The surface of cgi121, a subunit of the EKC/KEOPS complex of Schizosaccharomyces pombe, that this nanobody covers centres on a highly charged helix end and the loop following it. It extends to a second loop and helix and to the C-terminal tail.

Target sequence: MILPLFPETQVHVFVYENVSNCAAIHEQLISQNPIYDYAFLDAATILYKKQVYSAIIRALEDRRDEQMKTKTIHSEVILSLSPKTEISSAFRQFSMTKKSKNIVVVKIDSKLTEEEEFERLDKLVEGNRVEFSDEELQKLIDFKVLKKNYKLDPSTLENPLASILSSIALRGYS

Starting nanobody: QWQLVESGGGLVQAGGSLRLSCTASGFTFDSYRMGWYRQTAGNEREWVALIAKSGRMGYADSVKGRFTISRDNAKNTVYLQMNSLKPEDTAVYYCTARLYDKWNATEDYWGQGTPVTVSS

Backbone model:
Amino acid sequence: MILPLFPETQVHVFVYENVSNCAAIHEQLISQNPIYDYAFLDAATILYKKQVYSAIIRALEDRRDEQMKTKTIHSEVILSLSPKTEISSAFRQFSMTKKSKNIVVVKIDSKLTEEEEFERLDKLVEGNRVEFSDEELQKLIDFKVLKKNYKLDPSTLENPLASILSSIALRGYS
Amino acid sequence: QWQLVESGGGLVQAGGSLRLSCTASGFTFDSYRMGWYRQTAGNEREWVALIAKSGRMGYADSVKGRFTISRDNAKNTVYLQMNSLKPEDTAVYYCTARLYDKWNATEDYWGQGTPVTVSS
């Protein structure tokens, strides 16, 4: 998929449920194995496609503006999901952990088609691919986690999307 | 060989001010995004402020309005003016430099750090 503001940047997003090897993947990410150069997100923290796209756009804008806070564009996506500028808290809140069951995987600057990237990723992830859609994400979300991560109160529960997207877009500007 | 040398750290009372400096050598300073990170004991480094080669500035929420980053390309120096200091600003402050080429960010350079202690 190509974002209008970044026409030369190819992005792929995959969703896996019932992943059995998150601990092994986590070890590879700590080791900085280049084969695992993706953003691995805990699906319990992601309710909307637009949440992921907004974080990707924010990360790409920060790269364009020489304002990346983390070493890689994929780690910058993880930070960009957070309403706060603290790097360590963003990773604790949104990154896949050893205990994660369902994940969202983002590849930025892909030189491959979606199918080719999927074939590569499928060798790494032991789980069932599902569609990247609001319908599938809604099945995997943990609403208690979502409310905590974005400090949603009863007044925002009716339309949490606008509050979440505002948090991502306005982080560090206010 | 490149070098980043921080100075200006020390002990200061809450509400006070410090100015950190970082002088660079061994690379083309004007081409680099410069920045400051800080680290408290037992924690990971956290972002404080960045300044692009264009002069575009970014600040962490915890320091916005109190800290100002600036650069003097003629002196190969980046500054962090820290006002209204709080005890939670106590950390080791690290200067960093990053080169962006037209394709990728390259390896970061890091200074050795300068300690700042803010007493209550």

Residues are numbered sequentially along each chain, without an antibody numbering scheme. All complexes are predicted, and effects on binding are computed from their interfaces rather than measured. Each trial makes replacements in the incumbent, the best design so far.

## Trial 1: positions 33 and 57

What happens with R to K at position 33 and M to S at position 57? In CDR1, R33 rests against target E66 and hydrogen-bonds to the backbone of M68. In CDR2, M57 only grazes target Q67.

Prediction: Predicted binding is greatly reduced, and the starting design stays. The variant has no reliable placement on the target. Lysine may be unable to reproduce arginine's backbone bond, but either replacement could be responsible.

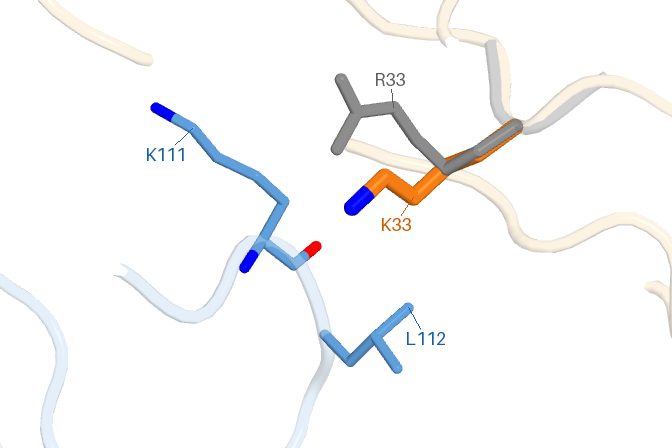
R to K at position 33, with the old binder overlaid on the new model: old side chain gray, new one orange, and target K111 and L112 blue. In every panel, a dashed line is a polar contact in that particular model; some don't hold up in repeat predictions, and the text doesn't count them.

## Trial 2: positions 100 and 104

How does CDR3 take Y to R at position 100 and N to A at position 104? Y100 lies against target E66 and M68, while N104 has no lasting contact.

Prediction: The pair is predicted to be strongly deleterious and is dropped. No dependable complex emerges. A charged side chain may sit poorly against target M68, although its effect is not isolated here.

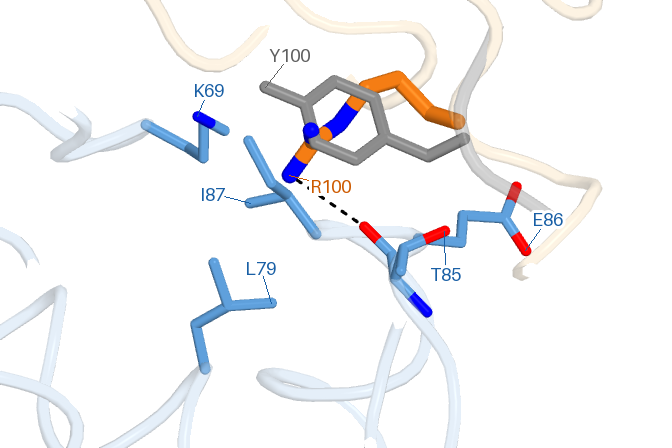
Y to R at position 100, binders overlaid, with target K69, L79, T85, E86 and I87.

## Trial 3: positions 56 and 104

What about R to Y at position 56 with N to E at position 104? R56, in CDR2, leans on target D65, forms a salt bridge with it, and bonds through its own backbone to Q67. Binder N104 has no steady partner.

Prediction: Predicted affinity falls sharply, so the starting design remains. The binding mode becomes uncertain. Tyrosine cannot make the salt bridge, a plausible cause, though the glutamate may contribute.

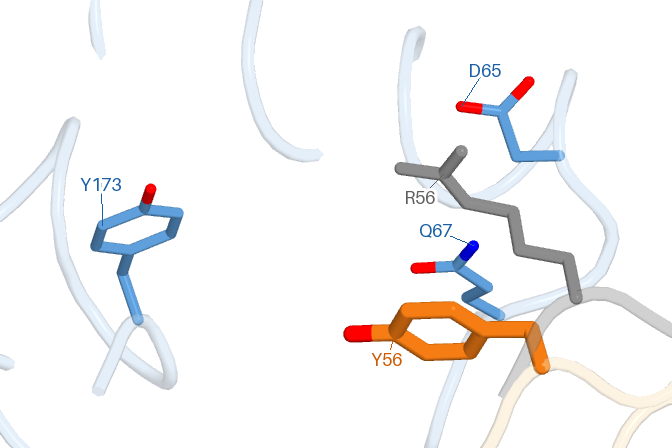
R to Y at position 56, with target D65, Q67 and Y173.

## Trial 4: positions 57 and 104

What follows from M to I at position 57 and N to G at position 104? M57 brushes target Q67, and N104 makes no consistent contact.

Prediction: This variant is predicted to bind better and becomes the incumbent. I57 still only brushes target Q67, and G104 just reaches target R63. Such faint contacts do not explain the gain. Branched isoleucine might steady CDR2, or glycine might let CDR3 bend more easily.

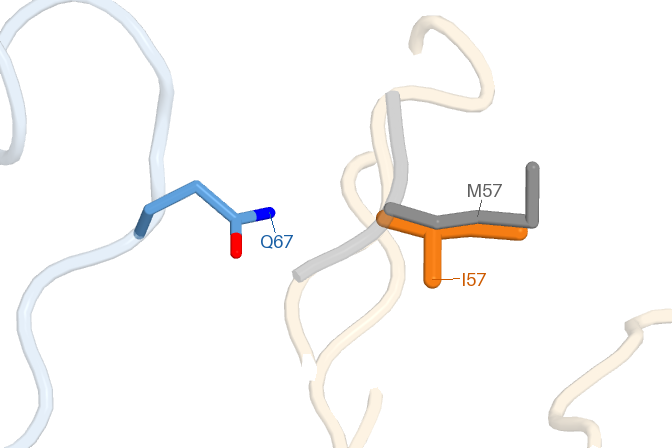
M to I at position 57, with target Q67.

## Trial 5: positions 52 and 57

How does CDR2 respond to A to V at position 52 and I to M at position 57? A52 lightly touches target D65, E66 and Q67, and I57 skims that same Q67.

Prediction: Predicted affinity decreases steeply, and neither replacement is kept. The nanobody docks differently, with V52 against target N128 and the backbone of M57 bonded to it. Valine may crowd the original site, or the loss of isoleucine may matter.

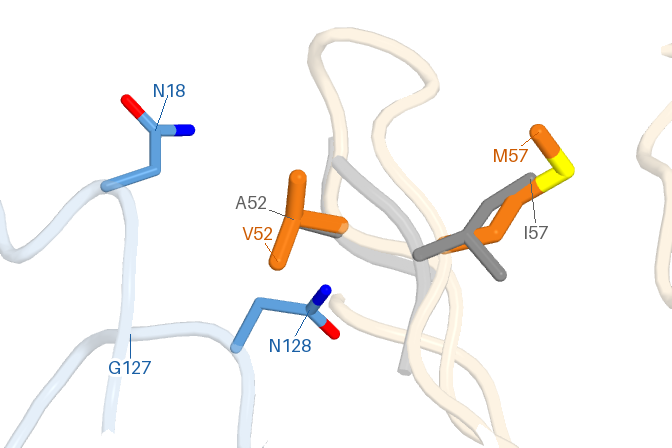
A to V at position 52 and I to M at position 57, binders overlaid, with target N18, G127 and N128.

## Trial 6: position 56

What does R to Q at position 56 do alone? R56 has its salt bridge and packing with target D65, plus a backbone hydrogen bond to Q67.

Prediction: The design is predicted to bind far worse, so arginine stays. In an altered pose, Q56 meets target E17 and N18 and bonds through its backbone to N128. Glutamine is polar but uncharged, which suggests that a positive charge helps anchor CDR2 at the acidic helix end.

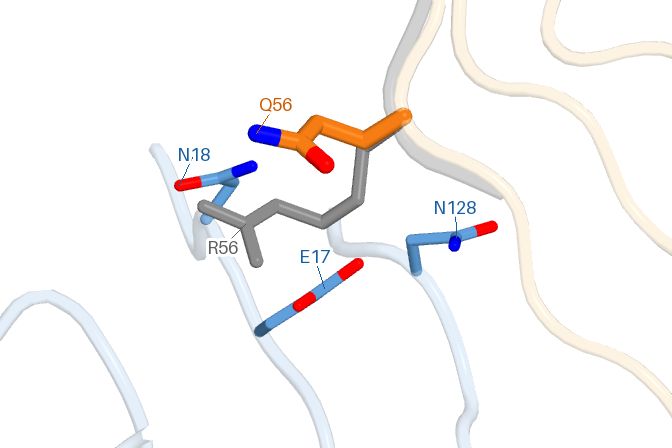
R to Q at position 56, binders overlaid, with target E17, N18 and N128.

## Trial 7: positions 100 and 105

What comes of Y to V at position 100 and A to S at position 105? Y100 covers target E66 and M68 and hydrogen-bonds to the latter's backbone. A105, also in CDR3, has no stable contact.

Prediction: Predicted binding is essentially unchanged, and the incumbent stands. Neither new residue holds a contact, but binder Y37 now presses on target K69, and binder R56 hydrogen-bonds to target Y173. These gains may offset the loss of tyrosine.

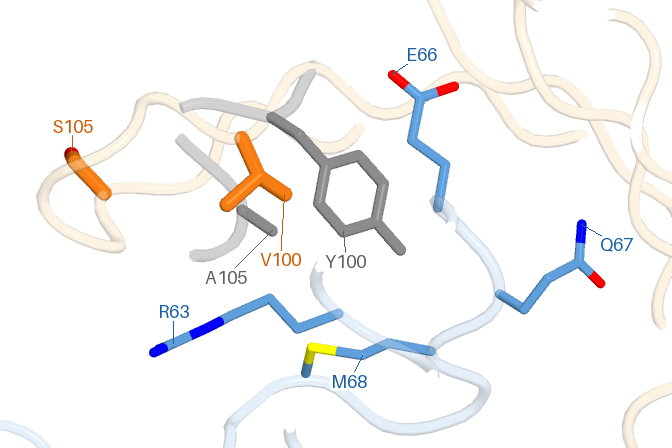
Y to V at position 100 and A to S at position 105, with target R63, E66, Q67 and M68.

## Trial 8: positions 57 and 104

What if I to M at position 57 accompanies G to A at position 104? I57 and G104 make only glancing contact with target Q67 and R63, respectively.

Prediction: The combination is predicted to be highly deleterious and is set aside. No trustworthy pose is found. Both replacements remove residues introduced in trial 4, so at least one of those appears important, perhaps for loop shape.

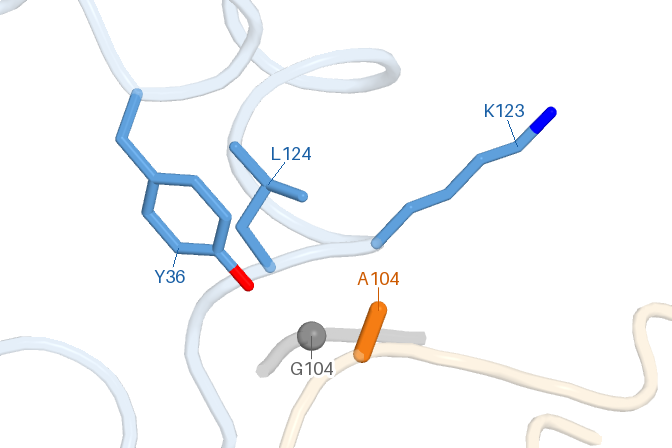
G to A at position 104, binders overlaid, with target Y36, K123 and L124.

## Trial 9: positions 57 and 102

How do I to M at position 57 and K to Q at position 102 fare? I57 grazes target Q67, while K102 in CDR3 forms a salt bridge with target E8.

Prediction: Predicted affinity falls a long way, leaving the incumbent in place. The nanobody shifts, with M57 faintly touching target E17 and N128, and Q102 brushing target N21 and A24. The lost charge pair could be the cause, but so could the lost isoleucine.

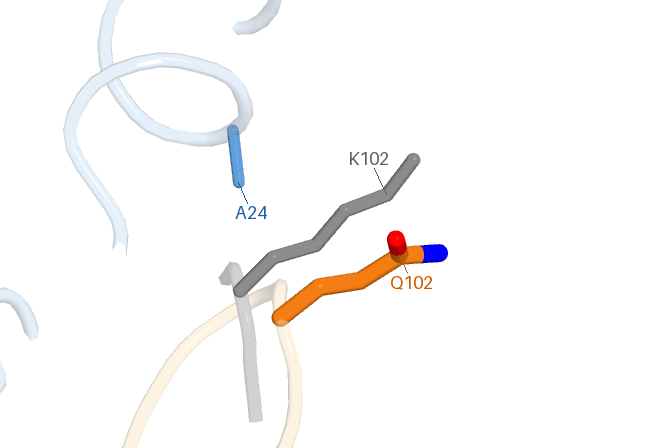
K to Q at position 102, binders overlaid, with target A24.

## Trial 10: positions 103 and 105

What is the effect of W to Y at position 103 and A to P at position 105? In CDR3, the backbone of W103 hydrogen-bonds to target R63, and A105 has no regular partner.

Prediction: Predicted affinity rises, and both replacements are carried forward. Y103 keeps the backbone bond, while P105 settles against target M68. Proline may add nonpolar contact and stiffen the loop, though its share cannot be separated from tyrosine's.

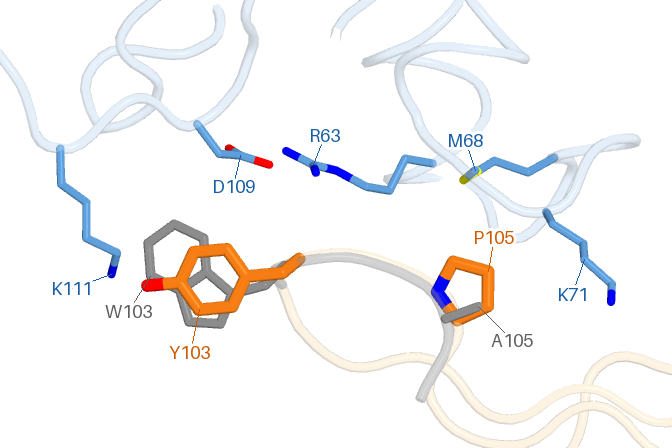
W to Y at position 103 and A to P at position 105, with target R63, M68, K71, D109 and K111.

## Trial 11: position 58

Does G to N at position 58 make a difference? G58, in CDR2, has only a backbone hydrogen bond to target Q67.

Prediction: The replacement is predicted to be neutral and is not adopted. N58 lies against target Q67 and hydrogen-bonds to it. Binder R56 gains a bond to target Y173 and binder Y103 meets target D109, but binder K53 loses its backbone bond to target E66. There seems to be room for a side chain, with gains and losses roughly cancelling.

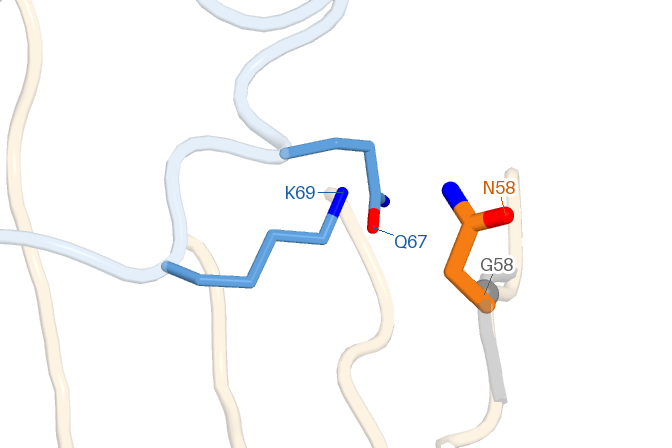
G to N at position 58, with target Q67 and K69.

## Trial 12: position 100

Where does Y to E at position 100 lead? Y100 still sits against target E66 and M68, bonded to the backbone of M68.

Prediction: Predicted binding is severely reduced, and tyrosine is retained. The nanobody cannot be placed with confidence. Since valine was tolerated in trial 7, the likelier problem is the new charge, which would face acidic E66 and nonpolar M68 on the target.

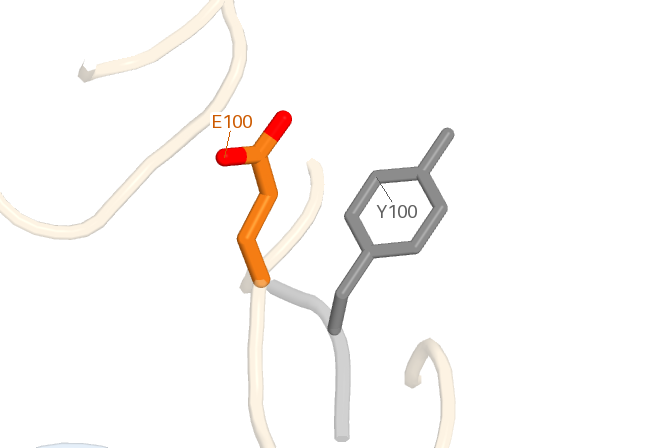
Y to E at position 100, with the old binder overlaid on the new model.

## Trial 13: positions 57 and 103

What results from I to G at position 57 and Y to W at position 103? I57 scarcely reaches target Q67, and the backbone of Y103 bonds to target R63.

Prediction: The variant is predicted to bind much worse and is discarded. Its pose is too uncertain to interpret. Earlier incumbents carry tryptophan at 103, so suspicion falls more on glycine loosening CDR2, though this is not tested alone.

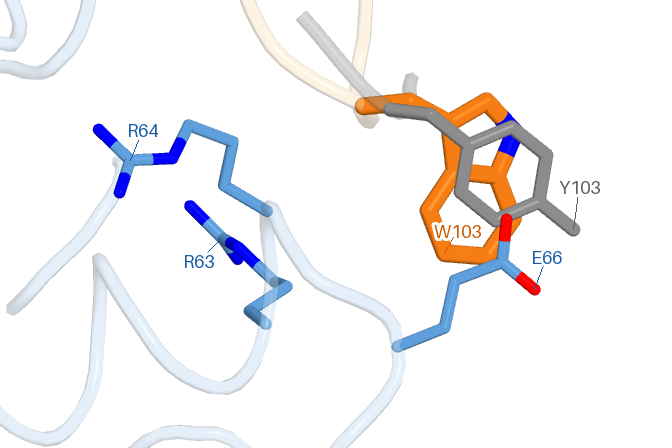
Y to W at position 103, binders overlaid, with target R63, R64 and E66.

## Trial 14: position 58

How does the design respond to G to D at position 58? G58 reaches target Q67 through a backbone hydrogen bond.

Prediction: The replacement is predicted to be beneficial and is kept. D58 hydrogen-bonds to target Q67 and rests against K69, forming a salt bridge. Binder L50 and A52 gain contacts with target Q67, while binder R33 and K53 each lose one with target E66. Similarly sized asparagine was neutral, so pairing with target K69 probably supplies the gain, despite the like charge of target D62 nearby.

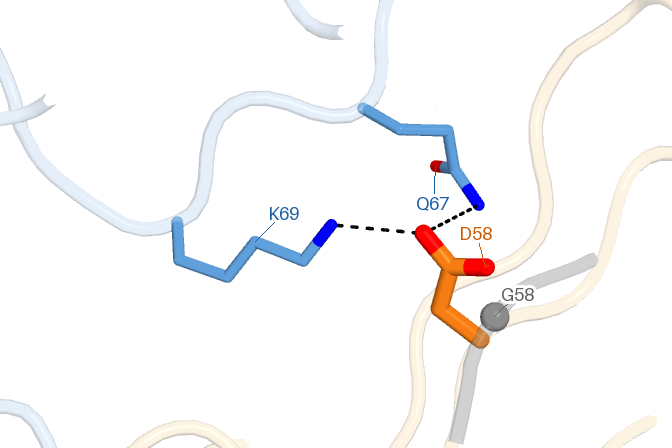
G to D at position 58, with target Q67 and K69.

## What does this target want?

The best design comes from trial 14 and is predicted to bind far better than the start, from which it differs by I57, D58, Y103, G104 and P105.

Final nanobody: QWQLVESGGGLVQAGGSLRLSCTASGFTFDSYRMGWYRQTAGNEREWVALIAKSGRIDYADSVKGRFTISRDNAKNTVYLQMNSLKPEDTAVYYCTARLYDKYGPTEDYWGQGTPVTVSS

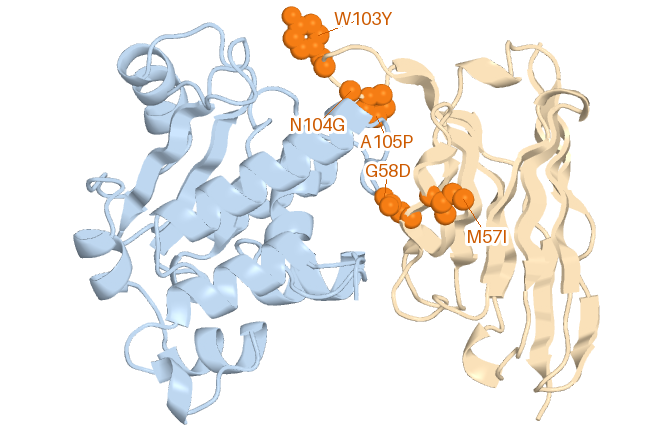
The whole final complex, with the target pale blue, the binder pale orange and side chains that differ from the start as orange spheres.

The predictions favor a CDR2 that matches local charges: arginine at 56 for target D62 and D65, and aspartate at 58 for target K69. In CDR3 they favor an uncharged residue at 100, where tyrosine covers target M68. They also favor I57 with G104, and Y103 with P105, although these gains come only in pairs.

Binder R33 and R98 hydrogen-bond to the backbone of the target's central loop. Framework Y37, E46, W47, D61 and K64 extend the interface, but these and R98 are never varied.

The predictions argue most directly against losing the charge at 56 or placing an acid at 100. Paired trials also caution against enlarging A52 or replacing R33, I57, K102 or G104 in the binder.